A tryptophan on one strand of the target, a cellulose binding domain-containing protein from Streptosporangiaceae, offers its broad indole ring to a nanobody (VHH). Nothing here is assayed: the structures and all effects on binding are model predictions.

Target sequence: APSTQYQFYVIARDAAGNSSPPSGAVTFTTTSGGTGGGCSAAYKVTNSWQGNFQGEVTVQNTGTKATAGWTVKWTFPNGQKITTMWNGTYTQSGGDVTVKNAGYNGTLQPGASALLGFQATWTGTNGLPTGVTCTAS

Starting nanobody: QVQLQESGGGLVQAGGSLRLSCKASGITVSSANVTWYRQAPGKERELVALIQYEGHIYTVDSVKGRFTISRDNVQNTVYLEMNNLKPEDTAVYYCNALDIRRGKFYWGQGTQVTVSS

The predicted pose of the binder on its target:
């Protein structure tokens, strides 16, 4: 089975207003079985403030055929709770998150990407998610 | 009870300007992180610009230098000033607010911007 490795980057903002683009958190691919390969997902924090943060997940078709849809899963380690999401639909049970494509971004040509965003709460620590996986259908 | 009302959209020729407004009621924009998003038909909703309650501003590269987000605490309104508009800016524009005290997000209903060539 493919392995998953996590990296987390804090988004830096200067005091003068405009900021650099989001720094990338690197979350490594899980390739599902099947023809043409699968997909990858990269999780990153794009904005963080007291008790709340915004994250993004980039899903990329790493296979040789267009996807019919995609599912991303991860586990929050510190009780983080998603409050809203766009460009994807989610369920969450405890720390376990499942996200499926929206109605308009499930078909990805080889090498193409979808970008979903979410907003979530945290208390104490906003630690890296574990077990980020991507499955293409 | 909480409402975000977008206004200021419309039809404009390329190179023109519009100012969008997001007027809040039931929450105070000075205690909120407010973000403008846009979504064209069949495309993903995307972030355009944000202003955090502390005053920090971020604007995506594709509109940097053309779009400016600002806040008027007296009018309880966040603006998106859009200059040098291009046909690819055509979309429904949505205001989203995170009320920091409640930890809740609210969305407006959107306002259409159409840029003709």
């Amino acid at each position: 089975a493919p392995s998953t490795q996590y990296q987390f980057y804090v988004i830096a903002r200067d005091a003068a207003g405009n900021s650099s683009p989001p720094s990338g958190a690197v979350t490594f691919t899980t390739t599902s079985g099947g023809t043409g390969g699968g997909c990858s997902a990269a999780y990153k924090v794009t904005n963080s403030w007291q008790g709340n943060f915004q994250g993004e997940v980039t899903v990329q078709n790493t296979g040789t055929k267009a996807t019919a849809g995609w599912t991303v899963k991860w586990t929050f380690p510190n009780g983080q709770k998603i409050t809203t999401m766009w460009n994807g639909t989610y369920t969450q049970s405890g720390g376990d998150v499942t996200v499926k494509n929206a109605g308009y971004n499930g078909t990805l040509q080889p090498g193409a990407s979808a970008l979903l965003g979410f907003q979530a709460t945290w208390t104490g620590t906003n630690g890296l998610p574990t077990g980020v996986t991507c499955t293409a259908s | 009870q909480v409402q975000l009302q977008e206004s200021g959209g419309g039809l404009v020729q390329a190179g023109g300007s519009l100012r969008l407004s997001c007027k809040a009621s039931g929450i105070t924009v000075s205690s909120a992180n407010v973000t403008w998003y846009r979504q064209a038909p069949g495309k993903e909703r995307e972030l355009v610009a944000l202003i955090q309650y502390e005053g920090h501003i971020y604007t995506v590269d594709s509109v940097k230098g053309r779009f400016t987000i600002s806040r008027d605490n007296v009018q309880n309104t966040v603006y998106l000033e859009m200059n040098n508009l291009k046909p690819e800016d055509t979309a429904v524009y949505y205001c989203n607010a995170l009320d920091i005290r409640r930890g809740k997000f609210y969305w407006g209903q959107g306002t259409q911007v159409t840029v003709s060539s």

Numbering is sequential along each chain. The tryptophan, target W49, lies against binder L98 and I100 in CDR3. Binder framework residues Y37, R45 and W107 surround a second tryptophan, target W86. Each mutant is compared with the baseline, the best design up to that point, and all edits are in the binder.

## Mutant 1: Y58→F and F105→Y

Y58 in CDR2 makes no steady contact, while F105 in CDR3 rests on target Q119. Together, Y58→F and F105→Y make for a worse predicted binder. The mutant has no reliable pose. An added hydroxyl at 105 may fit poorly, but the two edits cannot be separated, and neither is kept.

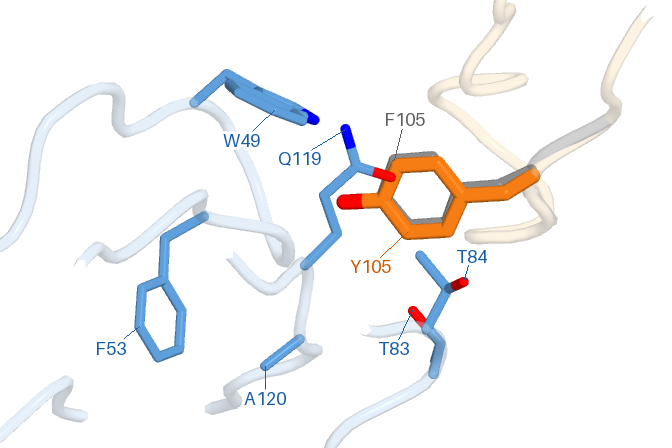
F105→Y laid onto the earlier pose near target W49, F53 and Q119, with the old side chain gray, the new one orange and target residues blue. Throughout, dashed lines are the polar contacts of just the one model drawn; the description keeps to bonds found in a majority of the models.

## Mutant 2: F105→N

F105→N replaces the ring on target Q119 with a small polar amide. It sharply lowers predicted affinity, and the baseline stands. The model cannot place the mutant with confidence, which suggests that docking depends on the ring's broad nonpolar face.

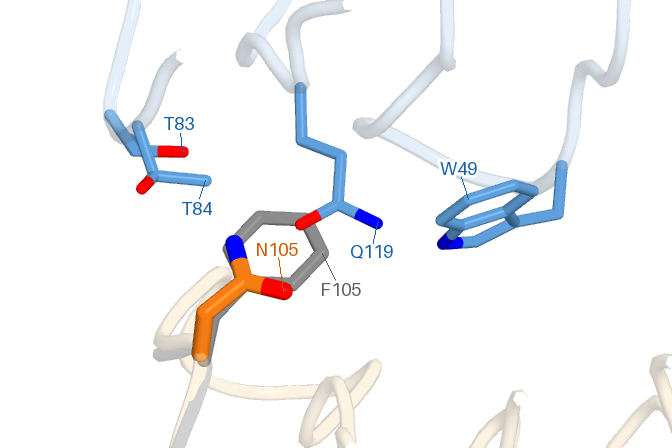
F105→N laid onto the earlier pose, with target W49, T84 and Q119.

## Mutant 3: G103→D

G103 in CDR3 only grazes target N52. With G103→D, predicted affinity declines, and the edit is dropped. No dependable pose emerges. Aspartate adds charge and restricts the backbone, and either could disturb the loop.

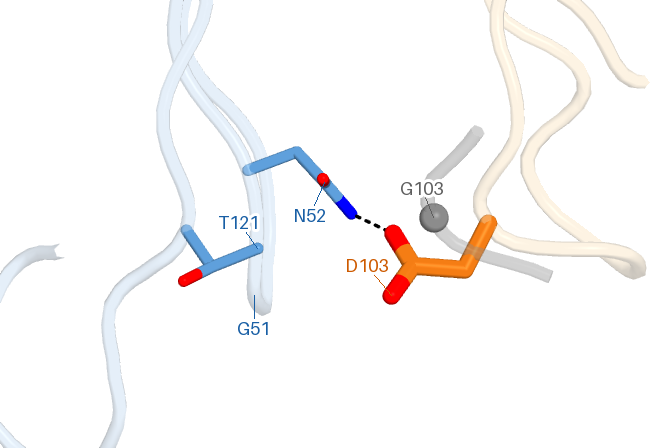
G103→D with target G51, N52 and T121.

## Mutant 4: Q52→K

Binder Q52 in CDR2 has no lasting contact with the target. Computed binding strength for the Q52→K mutant is far higher, making it the new baseline. The pose shifts, and binder W107 now also lies against target Q119. K52 itself makes no steady contact, so the benefit appears indirect and its mechanism is unclear.

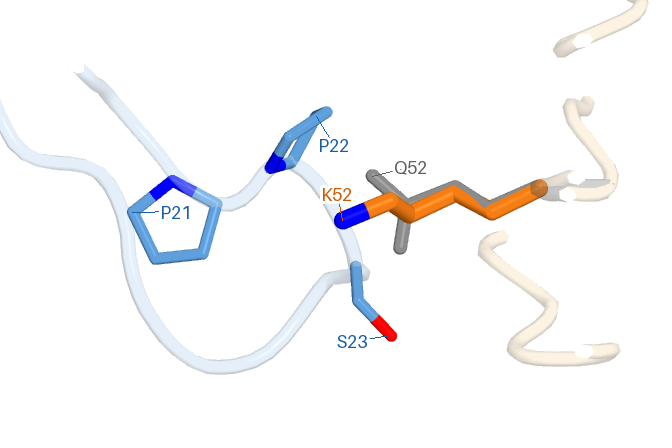
Q52→K with the old binder laid onto the new pose, near target P21, P22 and S23.

## Mutant 5: H56→Y and I100→R

H56 in CDR2 has no steady partner. I100 packs against target W49 and, in this pose, hydrogen-bonds to it through the backbone. Swapping in H56→Y and I100→R is expected to strengthen binding, and both carry forward. Y56 reaches target N18, while R100 preserves both interactions with W49. The new tyrosine contact may help, as may a cationic side chain beside an indole, but neither edit is isolated.

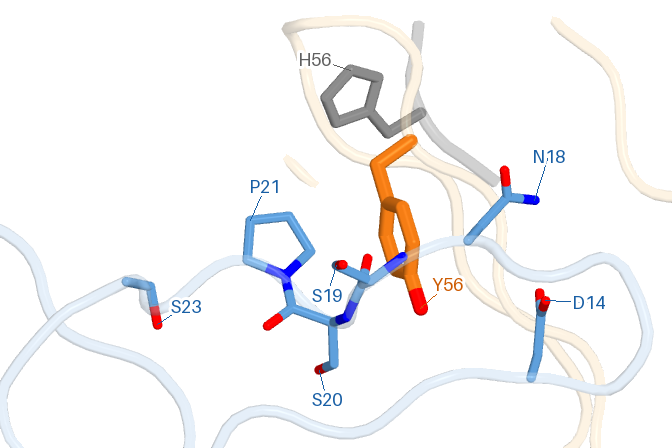
H56→Y with target D14, N18, S19 and P21.

## Mutant 6: E54→L and F105→N

Binder E54 in CDR2 makes no consistent contact, whereas F105 now sits against target N52, F53, Q54 and Q119. E54→L with F105→N makes for a much worse predicted binder, and both are discarded. The pose becomes uncertain. F105→N is the likelier cause, given its effect alone in mutant 2.

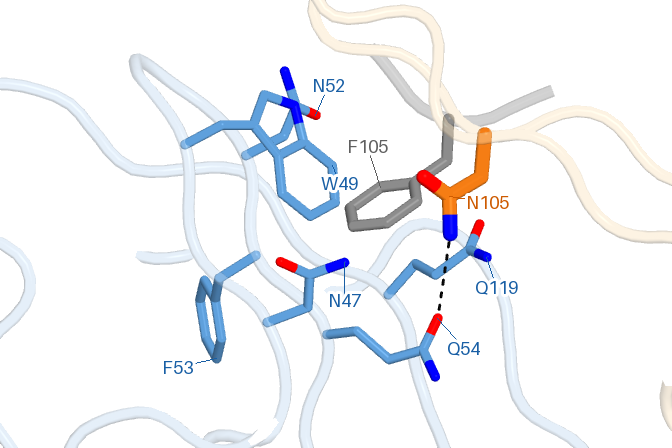
F105→N with target N52, F53, Q54 and Q119.

## Mutant 7: Y53→W

Binder Y53 in CDR2 does not steadily touch the target. Y53→W raises predicted affinity and joins the baseline. W53 packs against target W49, probably because the larger ring spans a gap that tyrosine leaves open.

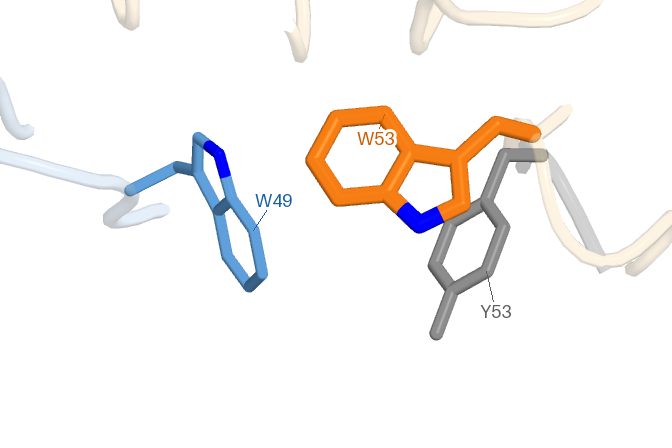
Y53→W with target W49.

## Mutant 8: N96→T and R100→T

In CDR3, N96 hydrogen-bonds to target Q119, and R100 holds target W49 through packing and a backbone hydrogen bond. Predicted affinity falls with N96→T and R100→T, so neither is retained. T100 keeps both interactions, but T96 only brushes Q119, and binder W53 loses W49. The shorter reach at 96 or reduced support around W49 could each account for the decline.

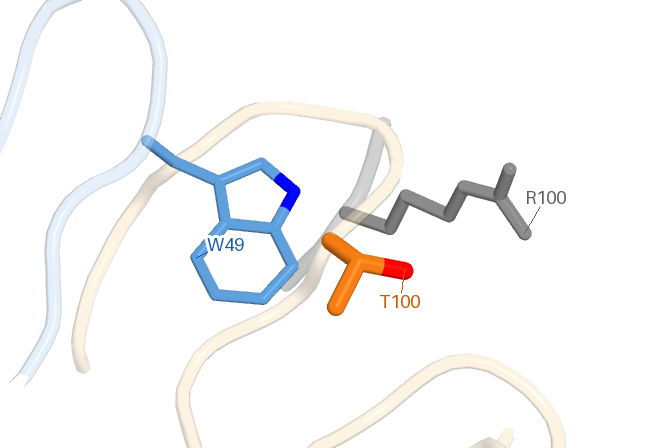
R100→T with target W49.

## Mutant 9: F105→W

F105→W enlarges the ring lying against target N52, F53, Q54 and Q119. Modelled binding is far weaker than for the baseline, which keeps phenylalanine. W105 touches the same residues, but the pose moves and binder W107 loses its packing on Q119. With the earlier substitutions, this suggests a site that needs a ring but has little room beyond phenylalanine.

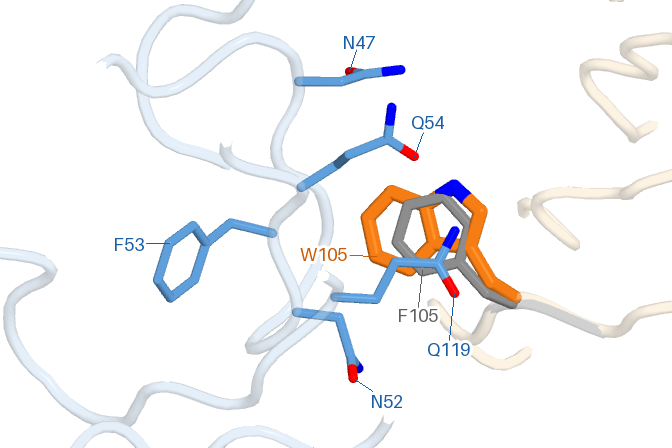
F105→W with the old binder laid onto the new pose, near target N52, F53, Q54 and Q119.

## Mutant 10: G103→A

In this baseline, the backbone of G103 hydrogen-bonds to target N52. Swapping in G103→A leaves a weaker predicted binder, and glycine stays. The hydrogen bond survives, so the contacts do not explain the loss. The loop may need a backbone conformation that glycine adopts most easily.

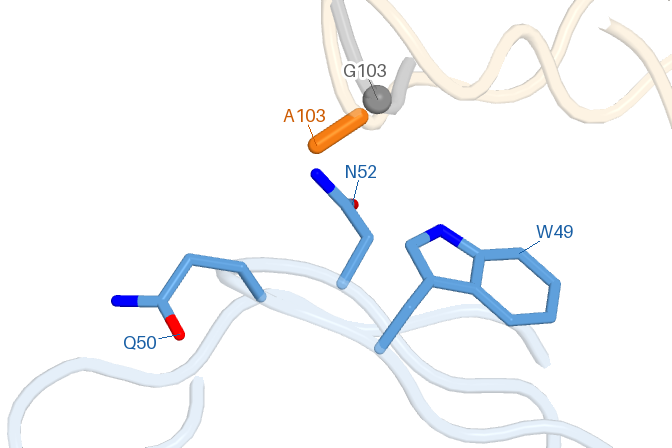
G103→A with target W49, Q50 and N52.

## Mutant 11: G103→N

G103→N puts an amide side chain on the residue bonded to target N52. It makes for a worse predicted binder and is set aside. N103 keeps that bond, packs against target W49 and Q50, and hydrogen-bonds to the Q50 backbone. These additions apparently fail to repay the cost of replacing glycine.

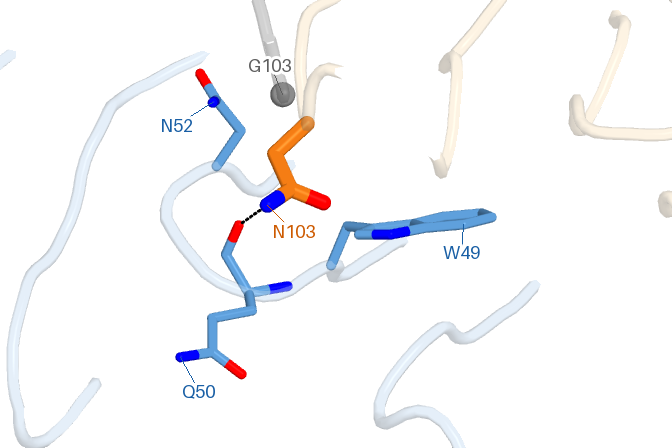
G103→N with target W49, Q50 and N52.

## Mutant 12: W53→T

Binder W53 rests on target W49. W53→T lowers predicted affinity, leaving the baseline unchanged. T53 makes no steady contact, and the pose shifts. As with tyrosine, the side chain seems too small to reach the target's indole.

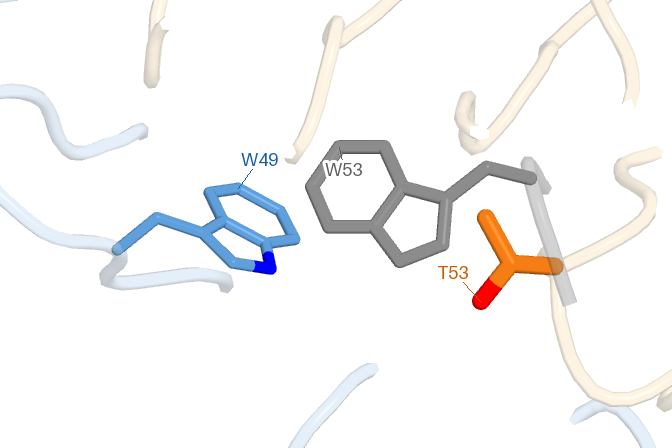
W53→T with target W49.

## Mutant 13: L50→F and D99→S

Binder L50 in CDR2 has no stable contact, and D99 in CDR3 lightly touches target W49. Predicted affinity improves with L50→F and D99→S, and both enter the baseline. The contacts offer no explanation, since F50 remains without a steady partner and S99 still only skims W49. Better packing within the binder or removal of a charge near the indole might contribute.

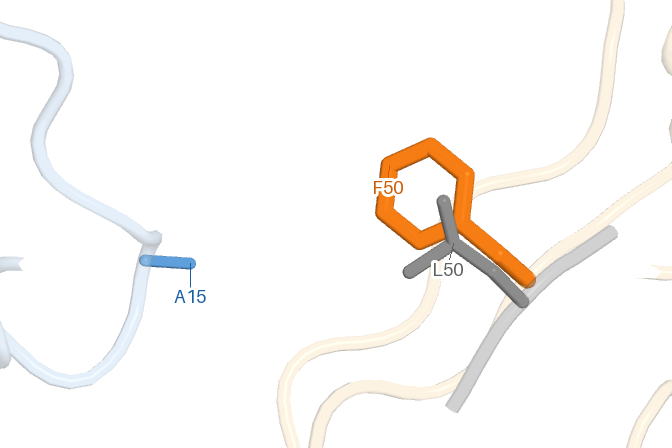
L50→F with target A15.

## Mutant 14: G103→Q

G103→Q adds a longer amide where the binder backbone bonds to target N52. Computed binding strength is lower than for the baseline, and the edit is not kept. The N52 bond persists, but the pose shifts and binder R100 loses its backbone hydrogen bond to target W49. Small, charged and amide side chains all fall short here, consistent with a need for glycine's flexibility.

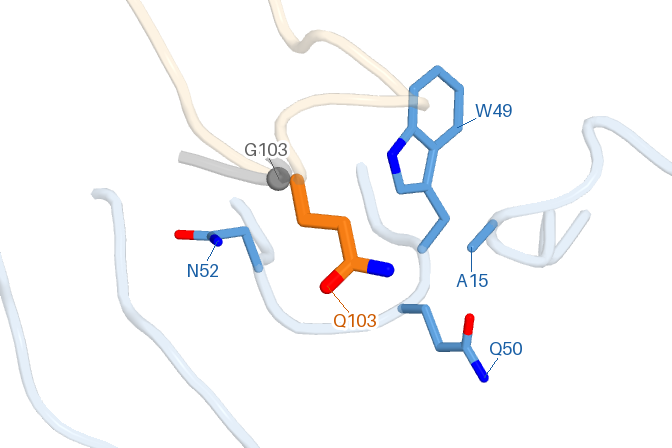
G103→Q with target W49, Q50 and N52.

## Mutant 15: E54→N and L98→T

Binder E54 has no steady partner, and L98 in CDR3 makes only glancing contact with target N47 and W49. Swapping in E54→N and L98→T is expected to weaken binding greatly, and neither is adopted. N54 remains out of steady contact, while T98 packs against W49. However, binder W53 loses W49, R100 loses its backbone bond to W49, and W107 no longer packs on target Q119. One or both original residues may help position these neighbors.

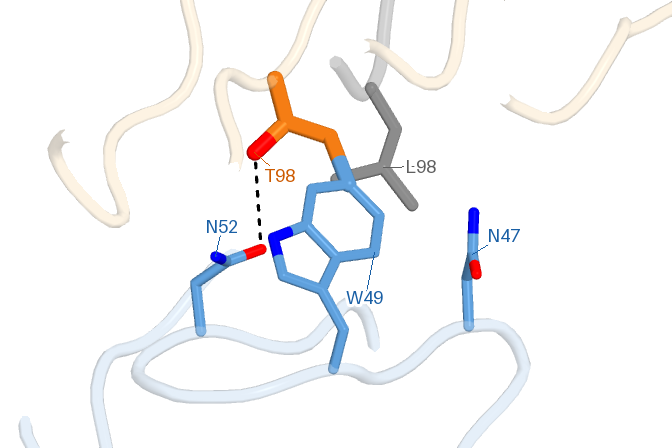
L98→T with target N47, W49 and N52.

## The best design

The best design is mutant 13, carrying L50→F, Q52→K, Y53→W, H56→Y, D99→S and I100→R. It has a confidently modelled interface and is predicted to bind far better than the start.

Final nanobody: QVQLQESGGGLVQAGGSLRLSCKASGITVSSANVTWYRQAPGKERELVAFIKWEGYIYTVDSVKGRFTISRDNVQNTVYLEMNNLKPEDTAVYYCNALSRRRGKFYWGQGTQVTVSS

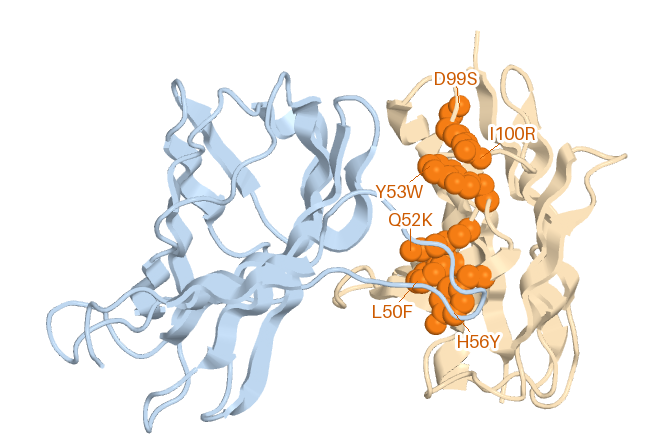
The whole final complex, with the target pale blue, the binder pale orange and side chains that differ from the start as orange spheres.

## What the target wants

The predictions favor close packing around both target tryptophans. W49 is served by a large indole at binder position 53 and by R100, which contributes packing and a backbone hydrogen bond. W86 is covered by binder Y37, R45 and W107. Polar framework contacts add to this: binder Y37 bonds to target Q54, Q39 to Y104, E44 to N105 and the L115 backbone, and the R45 backbone to N87. No mutant tests these framework positions.

In CDR3, the predictions favor phenylalanine at 105, against target N52, F53, Q54 and Q119, and glycine at 103, with its backbone bonded to N52. Binder N96 and W107 supply hydrogen bonds to target Q119. Lysine at binder position 52 is strongly favored despite lacking a steady contact, while F50, Y56, S99 and R100 have support only from paired edits.

The changes to avoid, by these predictions, are a side chain at 103, a small polar residue or a larger ring at 105, and a smaller residue at 53. The threonine-containing pairs at 96 and 100 and at 54 and 98 are also disfavored. A new contact is no assurance of higher predicted affinity, particularly when established contacts with target W49 or Q119 are lost.